# A helical minibinder against a DUF1127 protein

How does a small binder hold on to a long, mostly helical surface where aromatic rings and short hydrophobic side chains lie among polar and charged groups? Covering nonpolar surface is generally favorable, but any polar group buried along the way must give up its water. The surface here belongs to a DUF1127 domain-containing protein from unclassified Alphaproteobacteria.

Target sequence: MSIATRIAHEIPSALAVAKEVMASVSGFFSAFSRANSAAHAYDRLNHLSDAQLAARGLSREMLGEYISDMYLTD

Starting binder, 76 residues: LEALKEILDEAAEEIIEFVKELLREWVKENIPPDSDNSLANKVGKYLTDILVDVVKRVTDALKELAEELAEAALNN

A model of the two together, with the target as the first chain:
Amino acid sequence: MSIATRIAHEIPSALAVAKEVMASVSGFFSAFSRANSAAHAYDRLNHLSDAQLAARGLSREMLGEYISDMYLTD
Amino acid sequence: LEALKEILDEAAEEIIEFVKELLREWVKENIPPDSDNSLANKVGKYLTDILVDVVKRVTDALKELAEELAEAALNN
């Protein structure tokens, strides 16, 4: 087995690992982006009056679940 | 090879704990205080569960690469 042949066998494995790591890290940053969007959406809705929330079919007590269902997905 | 895997597991736990503290601080700064169904608790759990999964996936991938490299070295 030549050194060139050994290197050729290692490059696909290292590339596969790099892809897995990048995909996993990317998934976490995507989740963080959704969490940040949830925080901003909550801030907007929480500033509305109770009447304004009711006009949208919402109550202040349901905002946490409403926002989490909309933004916090797997 | 087993010593390396143990080191990777220990590093994974340290990374998880470090980032969990950063996430707790971020949640405190960005999401209002709790009620029973508070968004802060839901966001904290969501991010923590994904963090643990990501670190586990990365750690497992590194262990598999280490095994492949060790096999290649021994079969020379």

All structures and binding effects below come from prediction, not measurement. Each candidate is made from the running best and compared with it, and substitutions always refer to the binder.

## The binder's second helix and the target's Tyr42

Q: In the starting design, binder Leu39 rests against target Tyr42, Ile67 and Ser68, and binder Val54 against target Ser24. Should L39F/V54T be avoided?

A: No, it boosts predicted binding, and this candidate becomes the running best. Phe39 keeps target Tyr42 and Ile67 and trades Ser68 for Ala38, Ala39 and Gly64, while Thr54 adds target Phe28. The ring plausibly fills the space over these small residues better, though the pair shares the credit.

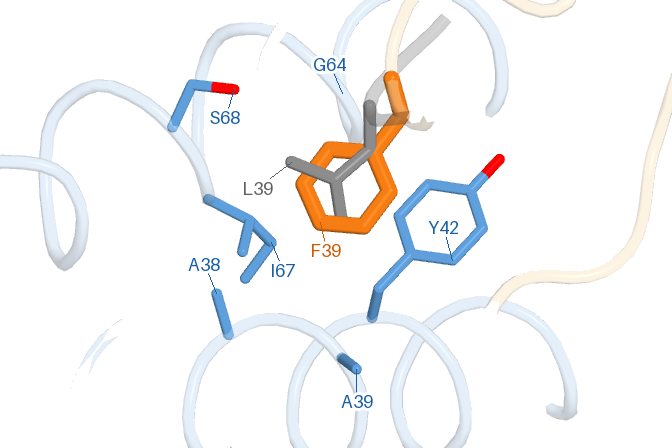
L39F beside target Ala38, Ala39, Tyr42, Gly64 and Ile67, with the old side chain gray, the new one orange and target residues blue. Dashes in these pictures mark polar contacts in a single prediction; the text follows the consensus of the predictions, so the two can differ.

Q: Binder Phe39 now sits among target Ala38, Ala39, Tyr42, Gly64 and Ile67. I'm tempted to drop F39Y from the panel. Would that mean missing a better binder?

A: No, drop it; predicted binding declines sharply. Tyr39 hydrogen-bonds to the backbone of target Ala38 and Ala39 and keeps the other contacts. Those bonds probably cannot repay the cost of fitting a hydroxyl into a snug, nonpolar pocket.

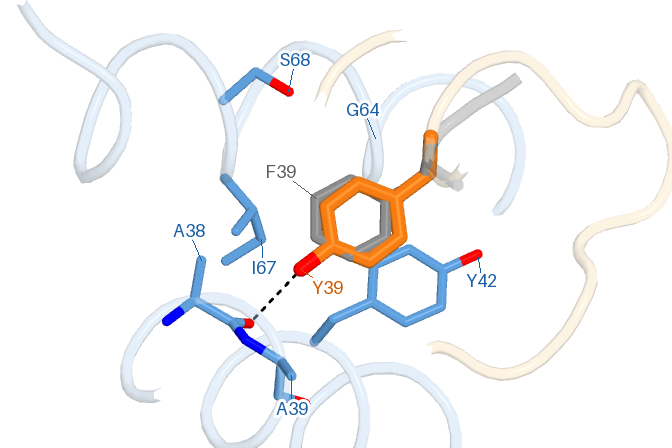
F39Y with target Ala38, Ala39, Tyr42 and Ile67.

Q: Binder Phe39 fills that pocket, while binder Lys42 only grazes target Glu65, Ser68 and Leu72. After F39A/K42E, is the target bound more or less avidly?

A: Much less avidly, the prediction suggests. Ala39 reaches only target Tyr42, and Glu42 lies against target Gly64 and Ser68. An emptied pocket and a negative charge near target Glu65 could both contribute.

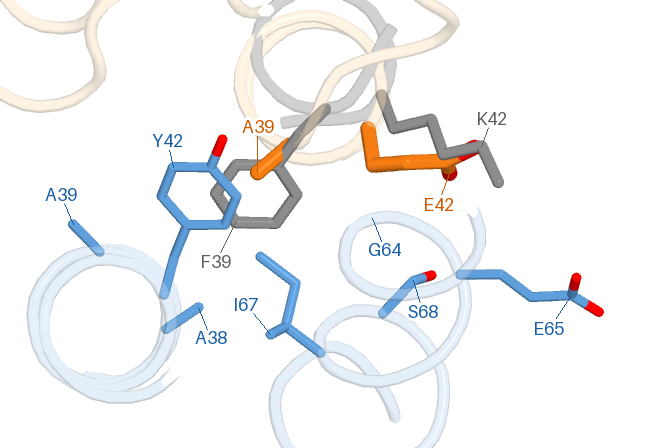
F39A/K42E with target Tyr42, Gly64, Glu65 and Ser68.

## Along the target's long helical face

Q: Binder Trp26, in the first helix, covers target Phe32, Ala35 and Asn36, and binder Arg57 forms a salt bridge with target Glu20. Will W26Y/R57F let the binder engage the target more strongly?

A: No, far less strongly in the model. Tyr26 keeps target Phe32 and hydrogen-bonds to Asn36 but loses Ala35. Phe57 leans on target Glu20 and Ser24, with no charge to pair. The smaller ring at 26, the lost salt bridge, or both may be responsible.

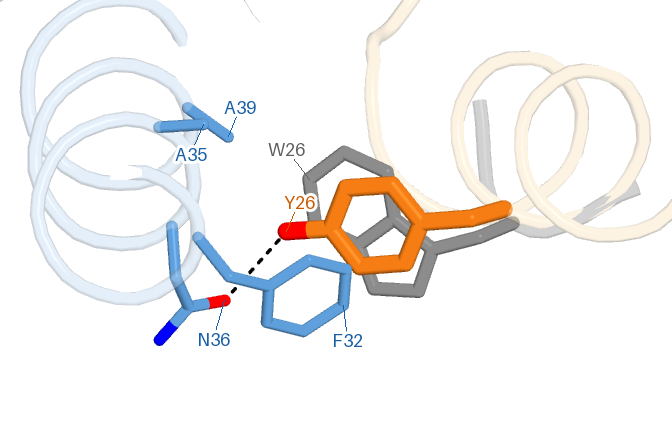
W26Y with target Phe32, Ala35 and Asn36.

Q: Binder Leu65 touches target Val17. Is binding lower or higher after L65F?

A: Neither; it is computed to be essentially the same. Phe65 adds target Ser13 and Ala14, but this stretch may be too shallow to reward a ring.

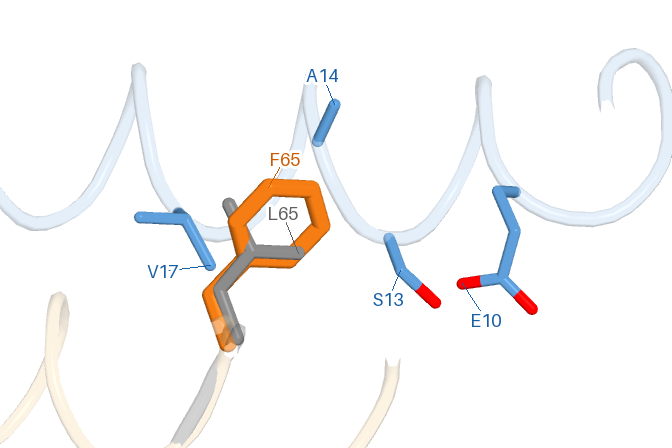
L65F with target Ser13, Ala14 and Val17.

## Around the target's Phe28 and Ala31

Q: Binder Tyr46 lies against target Ala31, Leu72 and Thr73, hydrogen-bonding to Arg34 and the Thr73 backbone. Binder Leu47 contacts target Ala31, Phe32 and Ala35. Assess whether Y46Q/L47M damages binding.

A: It does; modelled binding suffers badly. Gln46 keeps only target Leu72, while Met47 retains the leucine's partners and adds Phe28. Losing the tyrosine's link between the target's helix and tail is a likely cause, although the methionine cannot be cleared.

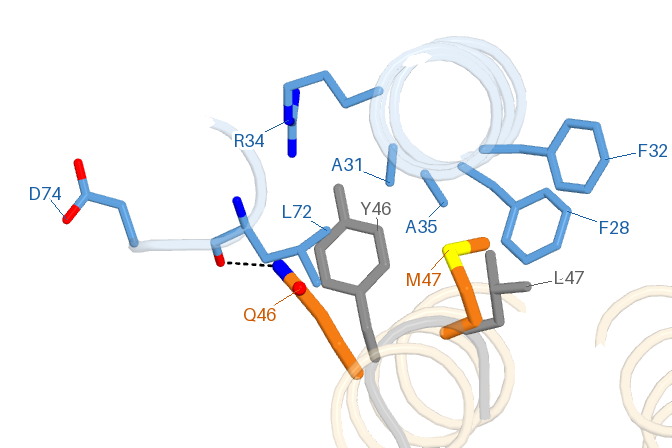
Y46Q/L47M with target Phe28, Ala31, Phe32, Arg34 and Leu72.

Q: Binder Ile50 sits against target Phe28 and Ala31. Should I50Q be avoided?

A: No, it improves predicted binding and is carried forward in the new running best. Gln50 keeps both contacts and hydrogen-bonds to target Asp74. A polar side chain may suit this border between hydrophobic surface and an acidic tail, though the bond itself need not be the reason.

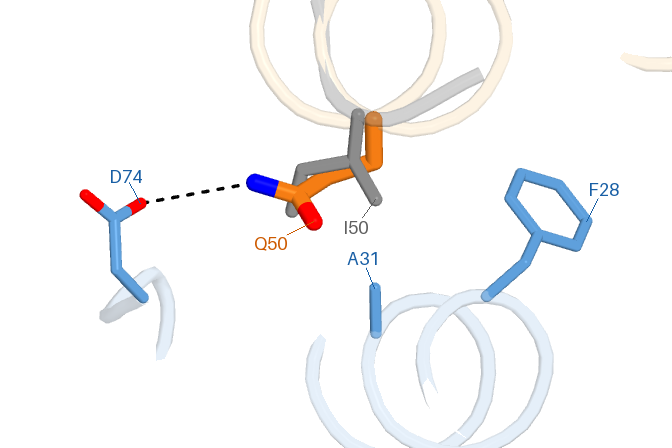
I50Q with target Phe28, Ala31 and Asp74.

Q: Binder Leu51 also meets target Phe28. I'm tempted to drop L51F from the panel. Would that mean missing a better binder?

A: No, it is expected to bind about the same. Phe51 still touches only target Phe28, so the ring apparently adds little to what leucine supplies.

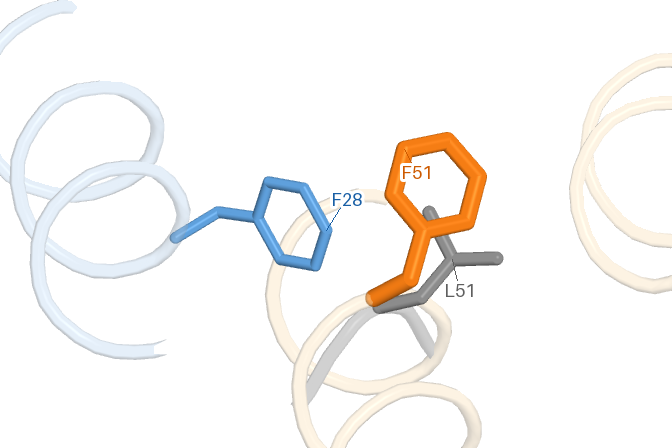
L51F with target Phe28.

## Flanks and middle of the binder's second helix

Q: In the running best, binder Lys42 forms a salt bridge with target Glu65, and binder Leu65 contacts target Ala14 and Val17. After K42I/L65Y, is the target bound more or less avidly?

A: Less avidly, by prediction. Ile42 only brushes target Gly64, Ser68 and Leu72, while Tyr65 adds target Ser13. Since a phenylalanine at 65 is tolerated, suspicion falls on the lost salt bridge, but the tyrosine's hydroxyl could also matter.

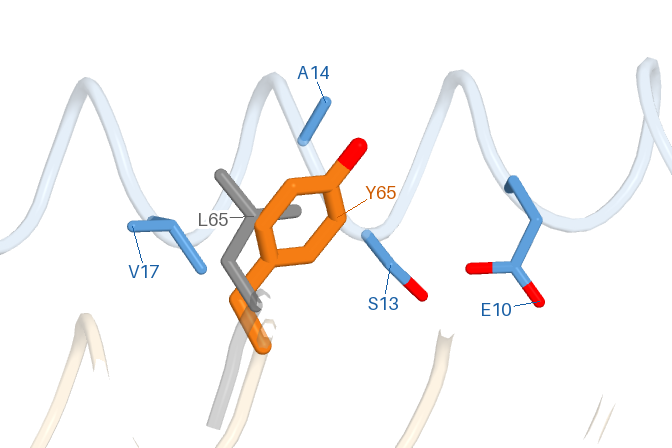
L65Y with target Ser13, Ala14 and Val17.

Q: Binder Thr54 touches target Ser24 and Phe28. Will T54A let the binder engage the target more strongly?

A: No, about as strongly in the model. Ala54 keeps only target Ser24, while binder Arg57 picks up target Glu20 and Ser24. Threonine seems dispensable here, which hints that Phe39 drives the gain from L39F/V54T.

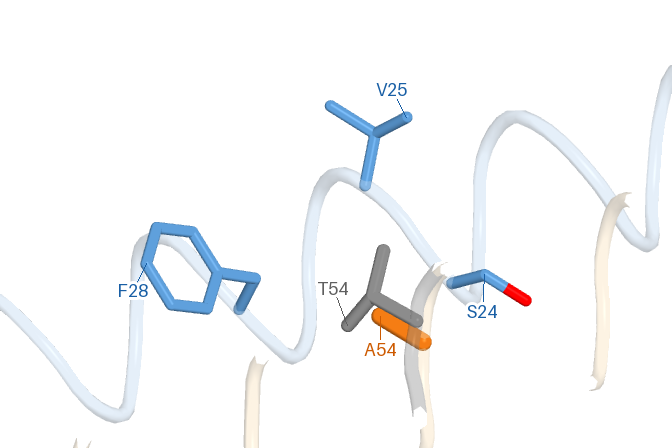
T54A with target Ser24 and Phe28.

Q: The running best still has Thr54 against target Ser24 and Phe28. Is binding lower or higher after T54N?

A: Lower, as computed. Asn54 keeps target Ser24 and loses Phe28, but alanine does the same without penalty, so those contacts do not explain the result. Perhaps the amide is poorly satisfied here, or asparagine's low helix propensity is costly.

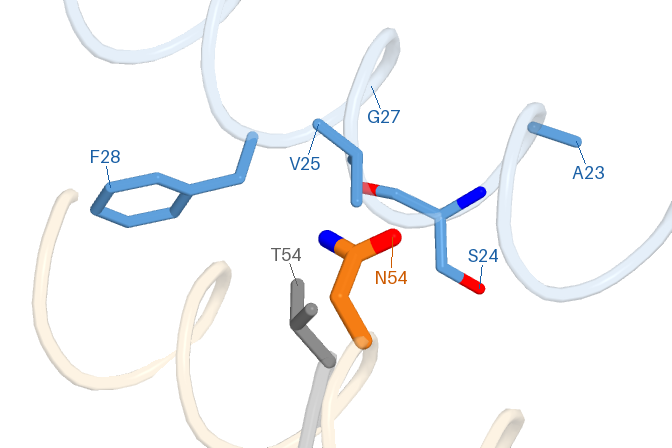
T54N with target Ser24, Val25 and Phe28.

Q: Binder Tyr46 spans target Ala31, Leu72 and Thr73, with a hydrogen bond to the Thr73 backbone, and binder Leu51 meets target Phe28. Assess whether Y46L/L51A damages binding.

A: It does; predicted binding falls steeply. Leu46 touches only target Ala31, and Ala51 still reaches Phe28. Binder Gln50 also loses target Phe28 and Asp74. Both candidates lacking Tyr46 fare badly, suggesting that its hold on the tail matters, though each carries a second substitution.

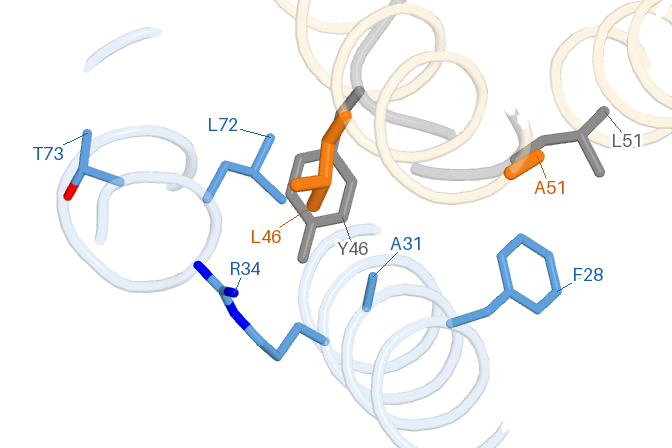
Y46L/L51A with target Phe28, Ala31, Leu72 and Thr73.

Q: Binder Gln50 contacts target Phe28 and Ala31 and hydrogen-bonds to Asp74. Should Q50S be avoided?

A: Not necessarily; it is predicted to be neutral. Ser50 makes only glancing contact with target Gly27, Phe28 and Ala31, so the Asp74 bond appears optional. New polar contacts from binder Thr54 and Arg57 may compensate, or the benefit at 50 may come simply from replacing a branched hydrophobe with something polar.

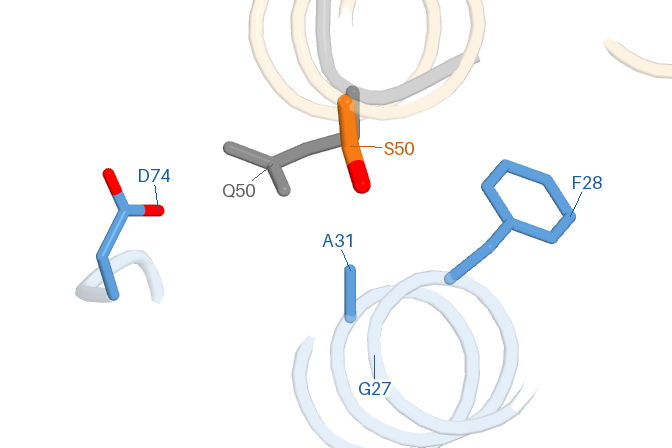
Q50S with target Gly27, Phe28, Ala31 and Asp74.

Q: Binder Ala61 faces target Glu20. I'm tempted to drop A61F from the panel. Would that mean missing a better binder?

A: No, its modelled binding is about the same. Phe61 still contacts only target Glu20, a charged neighbor that probably offers a ring little to bury against.

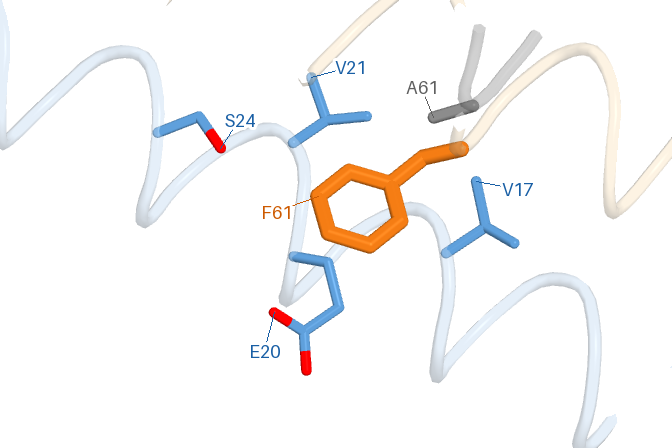
A61F with target Val17, Glu20, Val21 and Ser24.

## The binder's loop and the target's Phe32

Q: Binder Ile31, in the loop between the helices, touches target Ala39, and binder Leu47 contacts target Phe32 and Ala35. After I31F/L47I, is the target bound more or less avidly?

A: Far less avidly, the model indicates. Phe31 keeps target Ala39 and Ile47 adds Phe28, but binder Leu23 and Gln50 lose target Phe28, and binder Trp26 loses target Ala35. The bulkier loop residue or the beta-branched isoleucine may unsettle the surrounding packing.

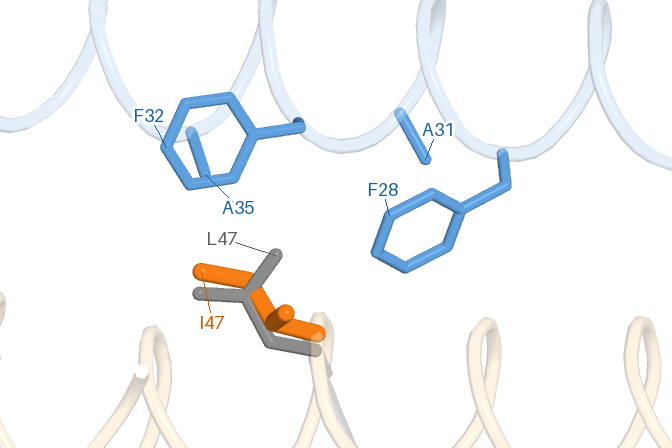
L47I with target Phe28, Phe32 and Ala35.

## Near the target's N-terminus

Q: Binder Glu68 lies close to the like-charged target Glu10. Will E68F let the binder engage the target more strongly?

A: No, about as strongly, by prediction. Phe68 removes the like-charge pairing and rests on target Glu10 and Ser13. Water may already screen the repulsion at this edge, leaving little to gain.

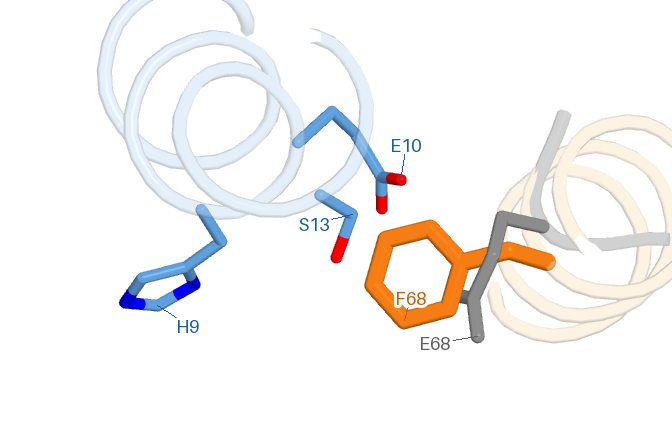
E68F with target His9, Glu10 and Ser13.

Q: Binder Leu65 touches target Ala14 and Val17. Is binding lower or higher after L65F, this time with Gln50 present?

A: Neither; predicted binding is again essentially unchanged. Phe65 adds target Ser13, and extra bulk in this region still seems to earn nothing.

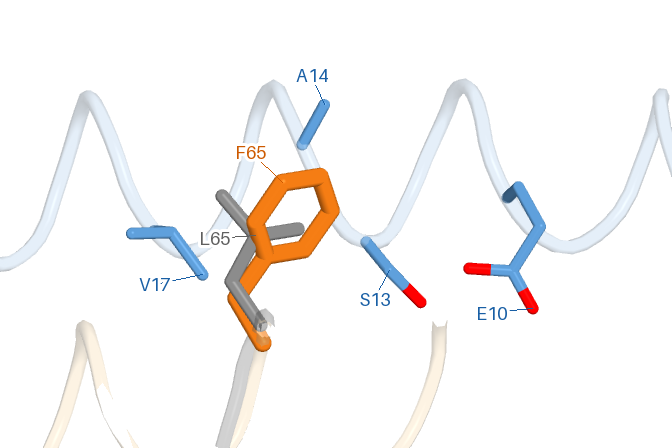
L65F with target Glu10, Ser13, Ala14 and Val17.

## What this target wants from a binder

The best design overall carries L39F/I50Q/V54T. It is predicted to bind far better than the starting design, and its interface is modelled with confidence.

Final binder: LEALKEILDEAAEEIIEFVKELLREWVKENIPPDSDNSFANKVGKYLTDQLVDTVKRVTDALKELAEELAEAALNN

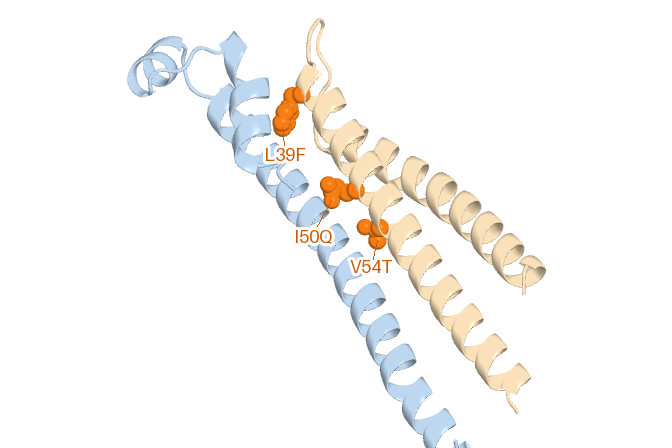
The final complex, with the target pale blue, the binder pale orange and the side chains that differ from the start as orange spheres.

The predictions favor a phenylalanine at binder position 39, filling the pocket lined by target Ala38, Ala39, Tyr42, Gly64 and Ile67. They also favor keeping binder Leu23, Trp26, Ile31 and Leu47 over the target's hydrophobic stretch from Phe28 to Ala39, Tyr46 reaching the target's tail, and Lys42 beside target Glu65. Evidence for this second group is less direct, since Leu23 is never varied and the others change only in pairs.

At binder position 50, polar glutamine is preferred to isoleucine, and serine does about as well. Position 54 accepts a small threonine or alanine. Phenylalanine at 51, 61, 65 or 68 is tolerated but brings no predicted gain.

The clearest things to avoid are tyrosine at 39 and asparagine at 54, each of which weakens predicted binding alone. The paired substitutions also argue against shrinking the aromatic side chains at 26, 39 and 46, removing the positive charge at 42, or reshaping 31 and 47 together. On this surface, fit appears to count for more than added contacts or hydrogen bonds.